The target is the YfcL protein from Ferrimonas.

Target sequence: MLERWDEICHQWVAEHLENGSDDEVFASGYLQGHFAVVLAGLEQQAEVSLTDLESRMEAHLEQARSELAPGDMALVQGAWAELAQRLS

Starting nanobody, numbered sequentially along the chain: QWQLVESGGGLVQAGGSLRLSCTASGFTGRIAYFAWYRQTAGNEREWVAFINYFGFGFYAKSVKGRFTISRDNAKNTVYLQMNSLKPEDTAVYYCATRGEVPSEEQGKTYWGQGTPVTVSS

The predicted pose of the binder on its target:
């Protein structure tokens, strides 16, 4: 499960890196960093659900608000919504 | 007062190696990512490699397995180790980043001036 989620995210980021606007490159690459940290944390759990992933991601993105300009935060939130659709 | 300065380009024979570097200065806060792009005459810039703040690297299919991106956050410097170079890798290589610069608009991507790489057969 975690390996599949990681692969989906990497492929999605690569699509944006190859074909995306500067905003899409930023948002997908930034989001992937938080996503990778969340996946590493979930490896510590015996059982993992998509709800667990979503809950941890939302917490990470709320912390990111303090380091991003409001426009960039909006881009990152949109990127998470896009990636989350691919995971479901 | 911000700068992105690339170095390490040059002439090398096919199969050889080069190491590019790019140092960022004049940015405040965290530099979210570094990327390398390359451009040949008459074409759009092509993405080559990307590394986020956490150190995760991504590569275009044409360079995967041959190129390695890394960064030194203490020096705000990104590196591109290019091995097994091919004539098709000939281009001007640009580093790019996104960060905060005093007196500049937020949400802006910044580009270096480029470093030329020539791979002869």
């Amino acid at each position: 499960m975690l390996e599949r989620w990681d692969e989906i995210c990497h492929q999605w980021v690569a699509e944006h890196l190859e074909n995306g606007s500067d905003d899409e490159v930023f948002a997908s690459g930034y989001l992937q960093g938080h996503f990778a940290v969340v996946l590493a944390g979930l490896e510590q759990q015996a059982e993992v659900s998509l709800t667990d992933l979503e809950s941890r991601m939302e917490a990470h993105l709320e912390q990111a608000r303090s380091e991003l300009a409001p426009g960039d935060m909006a881009l990152v939130q949109g990127a998470w919504a896009e990636l989350a659709q691919r995971l479901s | 007062q911000w700068q992105l300065v690339e170095s390490g380009g040059g002439l090398v024979q096919a199969g050889g190696s080069l190491r590019l570097s790019c140092t960022a200065s004049g940015f405040t806060g965290r530099i979210a990512y570094f990327a390398w792009y390359r451009q040949t005459a008459g074409n759009e810039r092509e993405w080559v490699a990307f590394i986020n703040y956490f150190g995760f690297g991504f590569y275009a299919k044409s360079v995967k397995g041959r190129f390695t991106i890394s960064r030194d956050n203490a020096k705000n410097t990104v590196y591109l180790q290019m091995n097994s170079l091919k004539p098709e890798d000939t281009a001007v290589y640009y580093c790019a980043t996104r960060g905060e610069v005093p007196s500049e608009e937020q949400g802006k991507t910044y580009w270096g001036q480029g470093t030329p790489v020539t791979v002869s057969s």

Every structure here is predicted, and every effect comes from a computed score for the interface, not from a measurement.

## Variant 1: E100I

E100I is far superior to the starting nanobody by the score. Glu100, in CDR3, only grazes target Ala69, whereas isoleucine lies against target Tyr30 and Leu68. This nonpolar patch probably suits a branched hydrocarbon better than a carboxylate. Binder Tyr33, Phe56 and Pro102 also gain contacts, while Gln106 leaves target Ala69. This variant becomes the parent sequence.

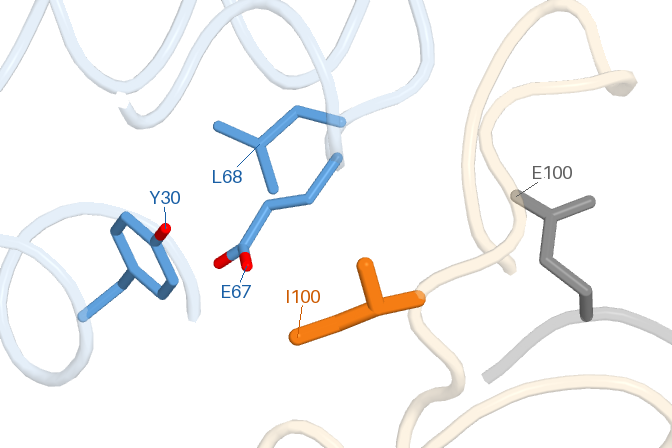
E100I beside target Tyr30, Glu67 and Leu68, with the old side chain gray, the new one orange and target residues blue. Only one of the repeated predictions is pictured each time, with dashes for its possible hydrogen bonds; the discussion ignores those that don't recur across predictions.

## Variant 2: R30S/I100S/G107S

R30S/I100S/G107S is predicted to be very harmful. In CDR1, Ser30 loses arginine's salt bridge to target Glu67, and in CDR3, Ser100 gives up the contacts with target Tyr30 and Leu68. Ser107 hydrogen-bonds to target Asp72, as the glycine backbone already does in the parent sequence. The two losses are the likely causes, though their shares cannot be separated. The parent sequence stays.

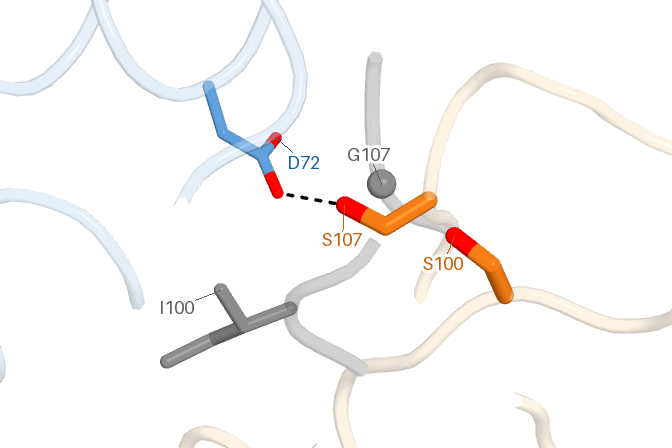
I100S and G107S, with target Asp72.

## Variant 3: F58L/P102S

F58L/P102S is computed to be strongly unfavorable and is dropped. In CDR2, Phe58 spans target His10, Val13, Leu17 and Gln32, while the smaller leucine reaches only His10 and Val13. In CDR3, Ser102 lacks proline's contact with target Glu67. Binder Phe50, Phe54 and Phe56 also lose contacts, suggesting a looser fit across CDR2 in this background.

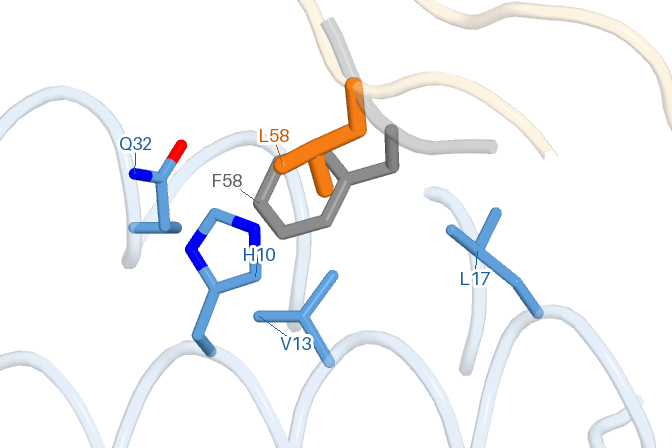
F58L among target His10, Val13, Leu17 and Gln32.

## Variant 4: Y33F

Y33F leaves the score about level, and the parent sequence stands. The CDR1 ring still rests on target Phe26, though no longer on Val25. The tyrosine hydroxyl appears to contribute little here.

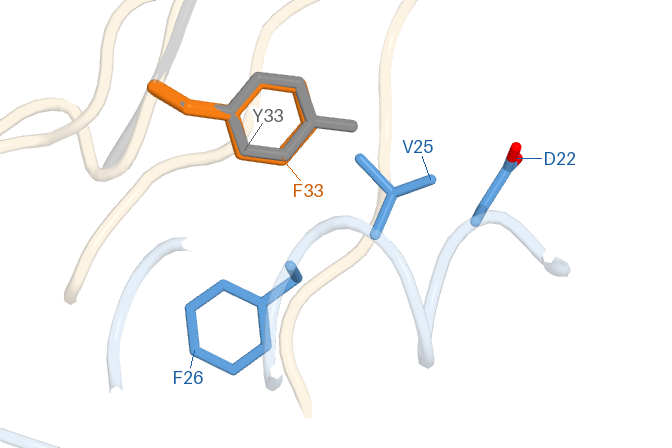
Y33F near target Asp22, Val25 and Phe26.

## Variant 5: F54A/F58L/P102S

F54A/F58L/P102S is superior by the score and becomes the parent sequence. In CDR2, Phe54 covers target Gly33, His34 and Val37, whereas alanine merely brushes Gly33. The neighboring binder Tyr53 now settles on target Gly33 and hydrogen-bonds to the backbone of target Tyr30. Leu58 meets target Val13, Ala14 and Leu17, and Ser102 touches target Glu67.

Only F54A separates this sequence from variant 3, so it accounts for the reversal in that background. A helical glycine such as target Gly33 leaves the backbone accessible, and removing one bulky ring may let the adjacent one approach it.

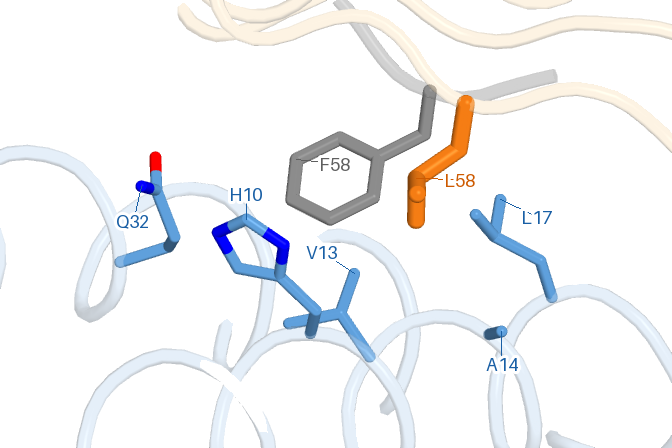
F58L with target His10, Val13, Ala14, Leu17 and Gln32.

## Variant 6: N52L

N52L is predicted to be harmless, but brings no gain and is not kept. Asn52 in CDR2 hydrogen-bonds to target Gln32 and the backbone of target Gly29. Leucine's side chain can do neither and leans on target Tyr30 instead. The pose shifts, rearranging the contacts of CDR1 and framework Trp47, and the new packing may offset the lost bonds.

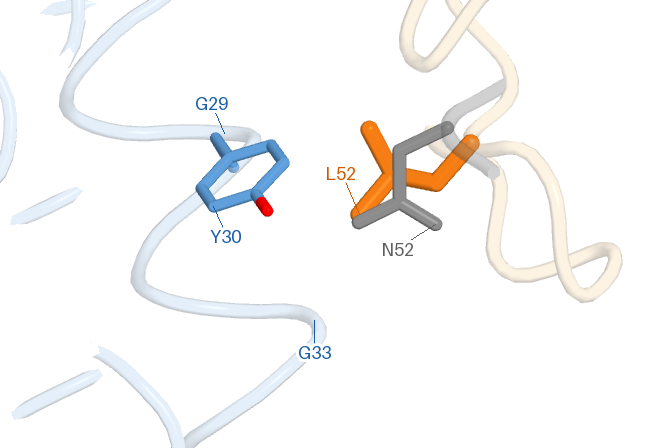
N52L beside target Gly29, Tyr30 and Gly33.

## Variant 7: R30I/Y33W

By the score, R30I/Y33W is far inferior to the parent sequence, which stays. Ile30 has no stable contact to replace the salt bridge to target Glu67. Trp33 contacts target Val25 and Phe26 just as tyrosine does, while binder Tyr53 trades its bond to the target Tyr30 backbone for one to His34. The lost charge pair is a plausible cause, consistent with variant 2, but the larger ring may also contribute.

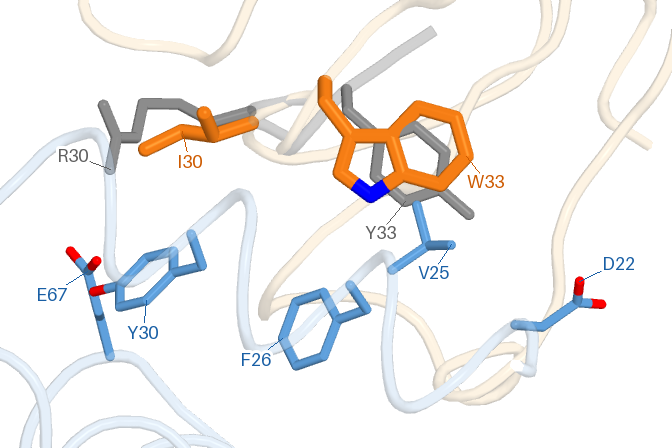
Y33W and R30I with target Asp22, Val25, Phe26, Tyr30 and Glu67.

## Variant 8: A54S

A54S is computed to be neutral, so alanine remains. Serine only skims target Gln32 and Gly33, much as alanine skims Gly33. Either small side chain seems to leave room for binder Tyr53.

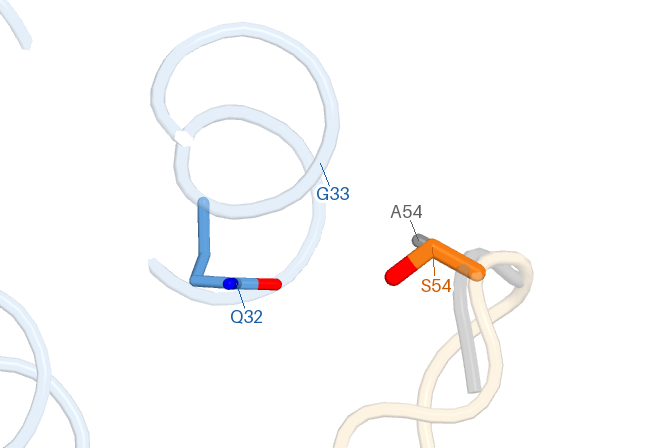
A54S next to target Gln32 and Gly33.

## Variant 9: R98G/Q106R

R98G/Q106R is predicted to be severely harmful and is discarded. In the parent sequence's CDR3, Arg98 forms salt bridges with target Asp23 and Asp72 and lies against Phe26, while Gln106 hydrogen-bonds to target Asp23 and touches Gly71. The variant cannot be placed reliably on the target, so its contacts are unknown. Removing a cation held between two carboxylates is probably costly, but neither replacement is tested alone.

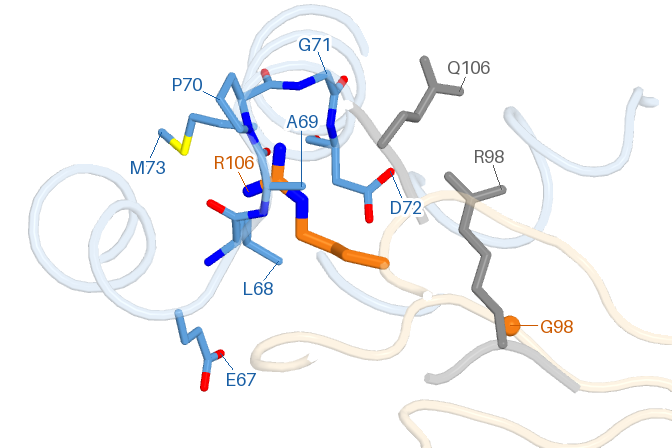
Q106R and R98G laid onto the parent sequence's pose, with target Glu67 through Met73.

## Variant 10: N52S

N52S is computed to be unfavorable, and asparagine stays. The shorter serine keeps the hydrogen bond to target Gln32 but loses the one to the Gly29 backbone. Binder Tyr53 also loses its bond to target Tyr30, and Leu58 parts from target Ala14. Unlike leucine in variant 6, serine adds no packing, which may be why its losses go uncompensated.

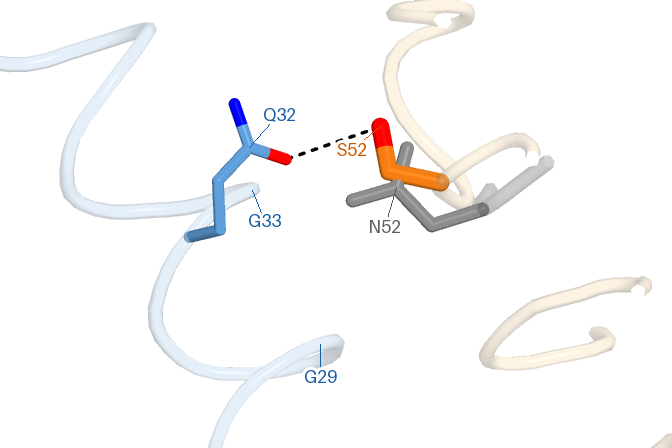
N52S near target Gly29, Gln32 and Gly33.

## Variant 11: F56N/E104I

F56N/E104I is inferior by the score and is not carried forward. The CDR2 ring of Phe56 sits against target His10, Val13 and Gln32, whereas asparagine makes only glancing contact with target Gln32, Gly33 and Ala36. Position 104 in CDR3 hardly reaches the target with either side chain. Lost ring packing may be responsible, although an exposed isoleucine could also be a cost.

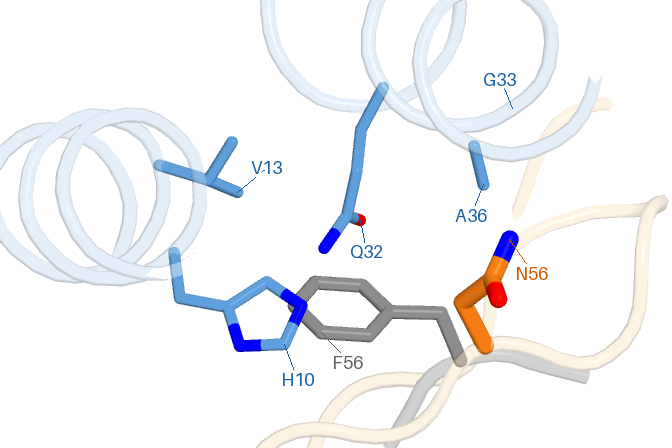
F56N with target His10, Val13, Gln32, Gly33 and Ala36.

## Variant 12: Y33F/G57I

Y33F/G57I is predicted to be helpful, and both replacements enter the parent sequence. Phe33 keeps tyrosine's contacts with target Val25 and Phe26, position 57 in CDR2 has no lasting target contact before or after, and binder Phe50 leaves target Val13. These contacts do not explain the gain. The neutral result for Y33F in variant 4 hints at a role for G57I, perhaps through loop shape, but that comparison uses a different parent sequence.

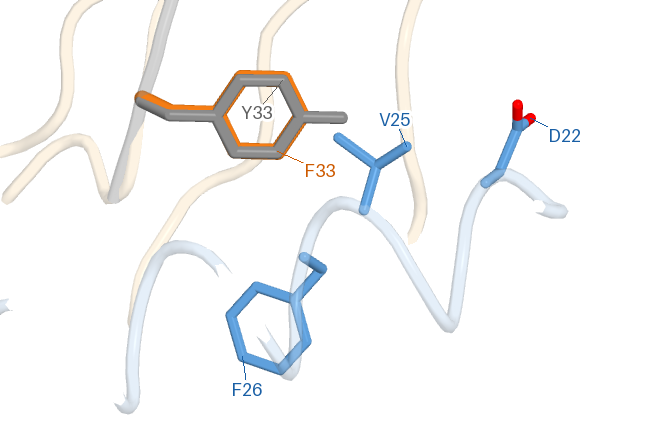
Y33F beside target Asp22, Val25 and Phe26.

## Variant 13: F50I/S102F

F50I/S102F is computed to be unfavorable, leaving the parent sequence as it is. In CDR2, Ile50 retains contact with target Leu17 but loses phenylalanine's reach to Gly29. Phe102 extends serine's contact with target Glu67 to Ser66 and Leu68, and adds a main-chain hydrogen bond with Glu67. A flat ring over target Gly29 may matter more than these additions, or the bulk at binder position 102 may carry its own cost.

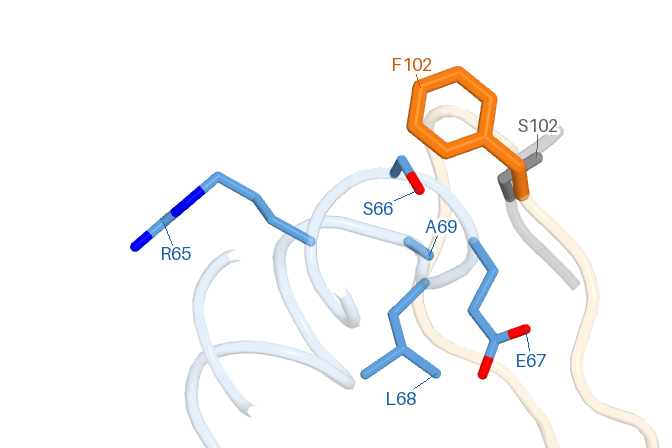
S102F along target Arg65, Ser66, Glu67, Leu68 and Ala69.

## Variant 14: F56S/I100L

The score is essentially unchanged by F56S/I100L, which is not adopted. Ser56 exchanges the ring's packing for a hydrogen bond to target Gln32. Leu100 keeps isoleucine's current contacts with target Tyr30 and Glu67 and adds Phe26. Both replacements may be tolerated, or one may offset the other. Either way, a ring at binder position 56 is dispensable in this combination.

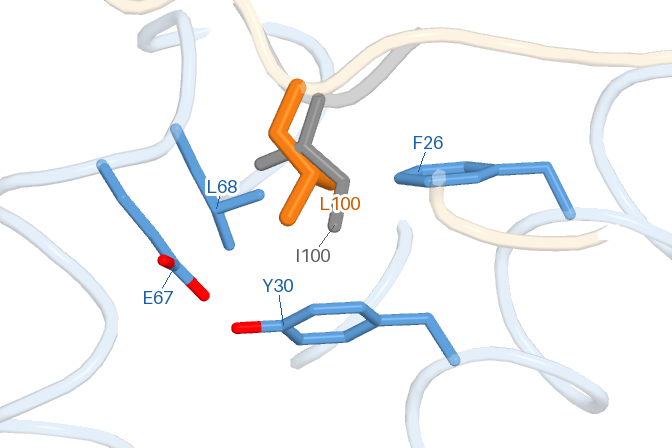
I100L among target Phe26, Tyr30, Glu67 and Leu68.

## Variant 15: Q106P

Q106P is predicted to be neither helpful nor harmful, and glutamine is retained. Proline stays against target Gly71 but gives up the hydrogen bond to target Asp23. That bond appears expendable, possibly because binder Arg98 already pairs with the same aspartate.

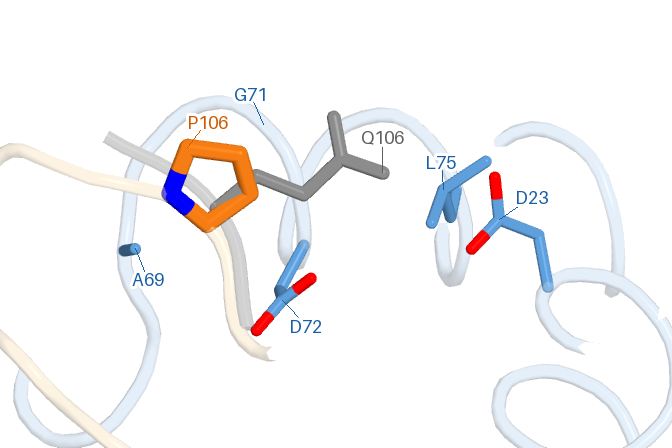
Q106P with target Asp23, Ala69, Gly71, Asp72 and Leu75.

## Variant 16: Y53W

Y53W scores about the same as the parent sequence and is not taken up. Like tyrosine, tryptophan hydrogen-bonds to the target Tyr30 backbone and rests on Tyr30 and Gly33. It packs against target His34 in place of tyrosine's hydrogen bond, and binder Ala54 gains contact with target Gly33. Either aromatic hydrogen-bond donor seems to suit this site.

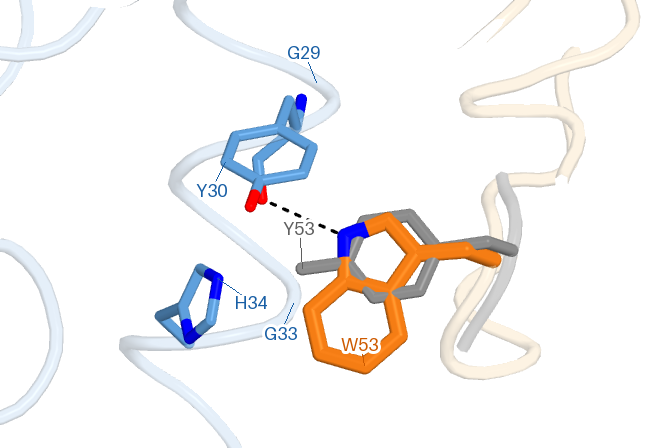
Y53W beside target Gly29, Tyr30, Gly33 and His34.

## Final sequence and target preferences

The best design is variant 12, which carries Y33F/F54A/G57I/F58L/E100I/P102S relative to the start. It is far superior to the start by the score, and its interface is predicted with confidence.

Final sequence: QWQLVESGGGLVQAGGSLRLSCTASGFTGRIAFFAWYRQTAGNEREWVAFINYAGFILYAKSVKGRFTISRDNAKNTVYLQMNSLKPEDTAVYYCATRGIVSSEEQGKTYWGQGTPVTVSS

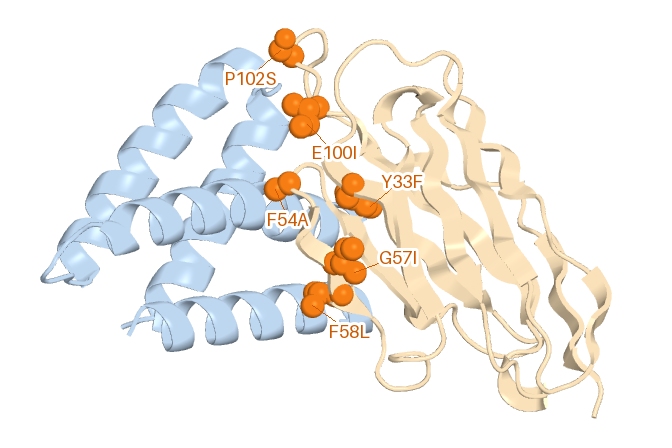
The final complex, with the target pale blue, the binder pale orange and side chains that differ from the start as orange spheres.

The predictions favor a binder that meets the target's acidic residues with arginines: Arg30 for target Glu67, and Arg98 for target Asp23 and Asp72. Every variant lacking either is far inferior, although each also carries other replacements. The clearest single gain is a branched hydrophobic residue at binder position 100, against target Tyr30.

Along the target's helices, the favored binder has phenylalanine or tyrosine at position 33 on target Phe26, with Trp47, Phe50 and Leu58 around target Leu17. Binder Asn52 and a tyrosine or tryptophan at 53 supply hydrogen bonds to the target backbone at Gly29 and Tyr30. Alongside Leu58 and Ser102, binder position 54 is better kept small. Ile57 belongs to the best design without an evident contact, and positions 56 and 106 allow some variation.

The predictions argue against removing either arginine, placing glutamate at binder position 100, or shortening Asn52 to serine. Ser100, Trp33, Ile50 and Asn56 in the binder also warrant caution, though they appear only in unfavorable combinations and are never tested alone.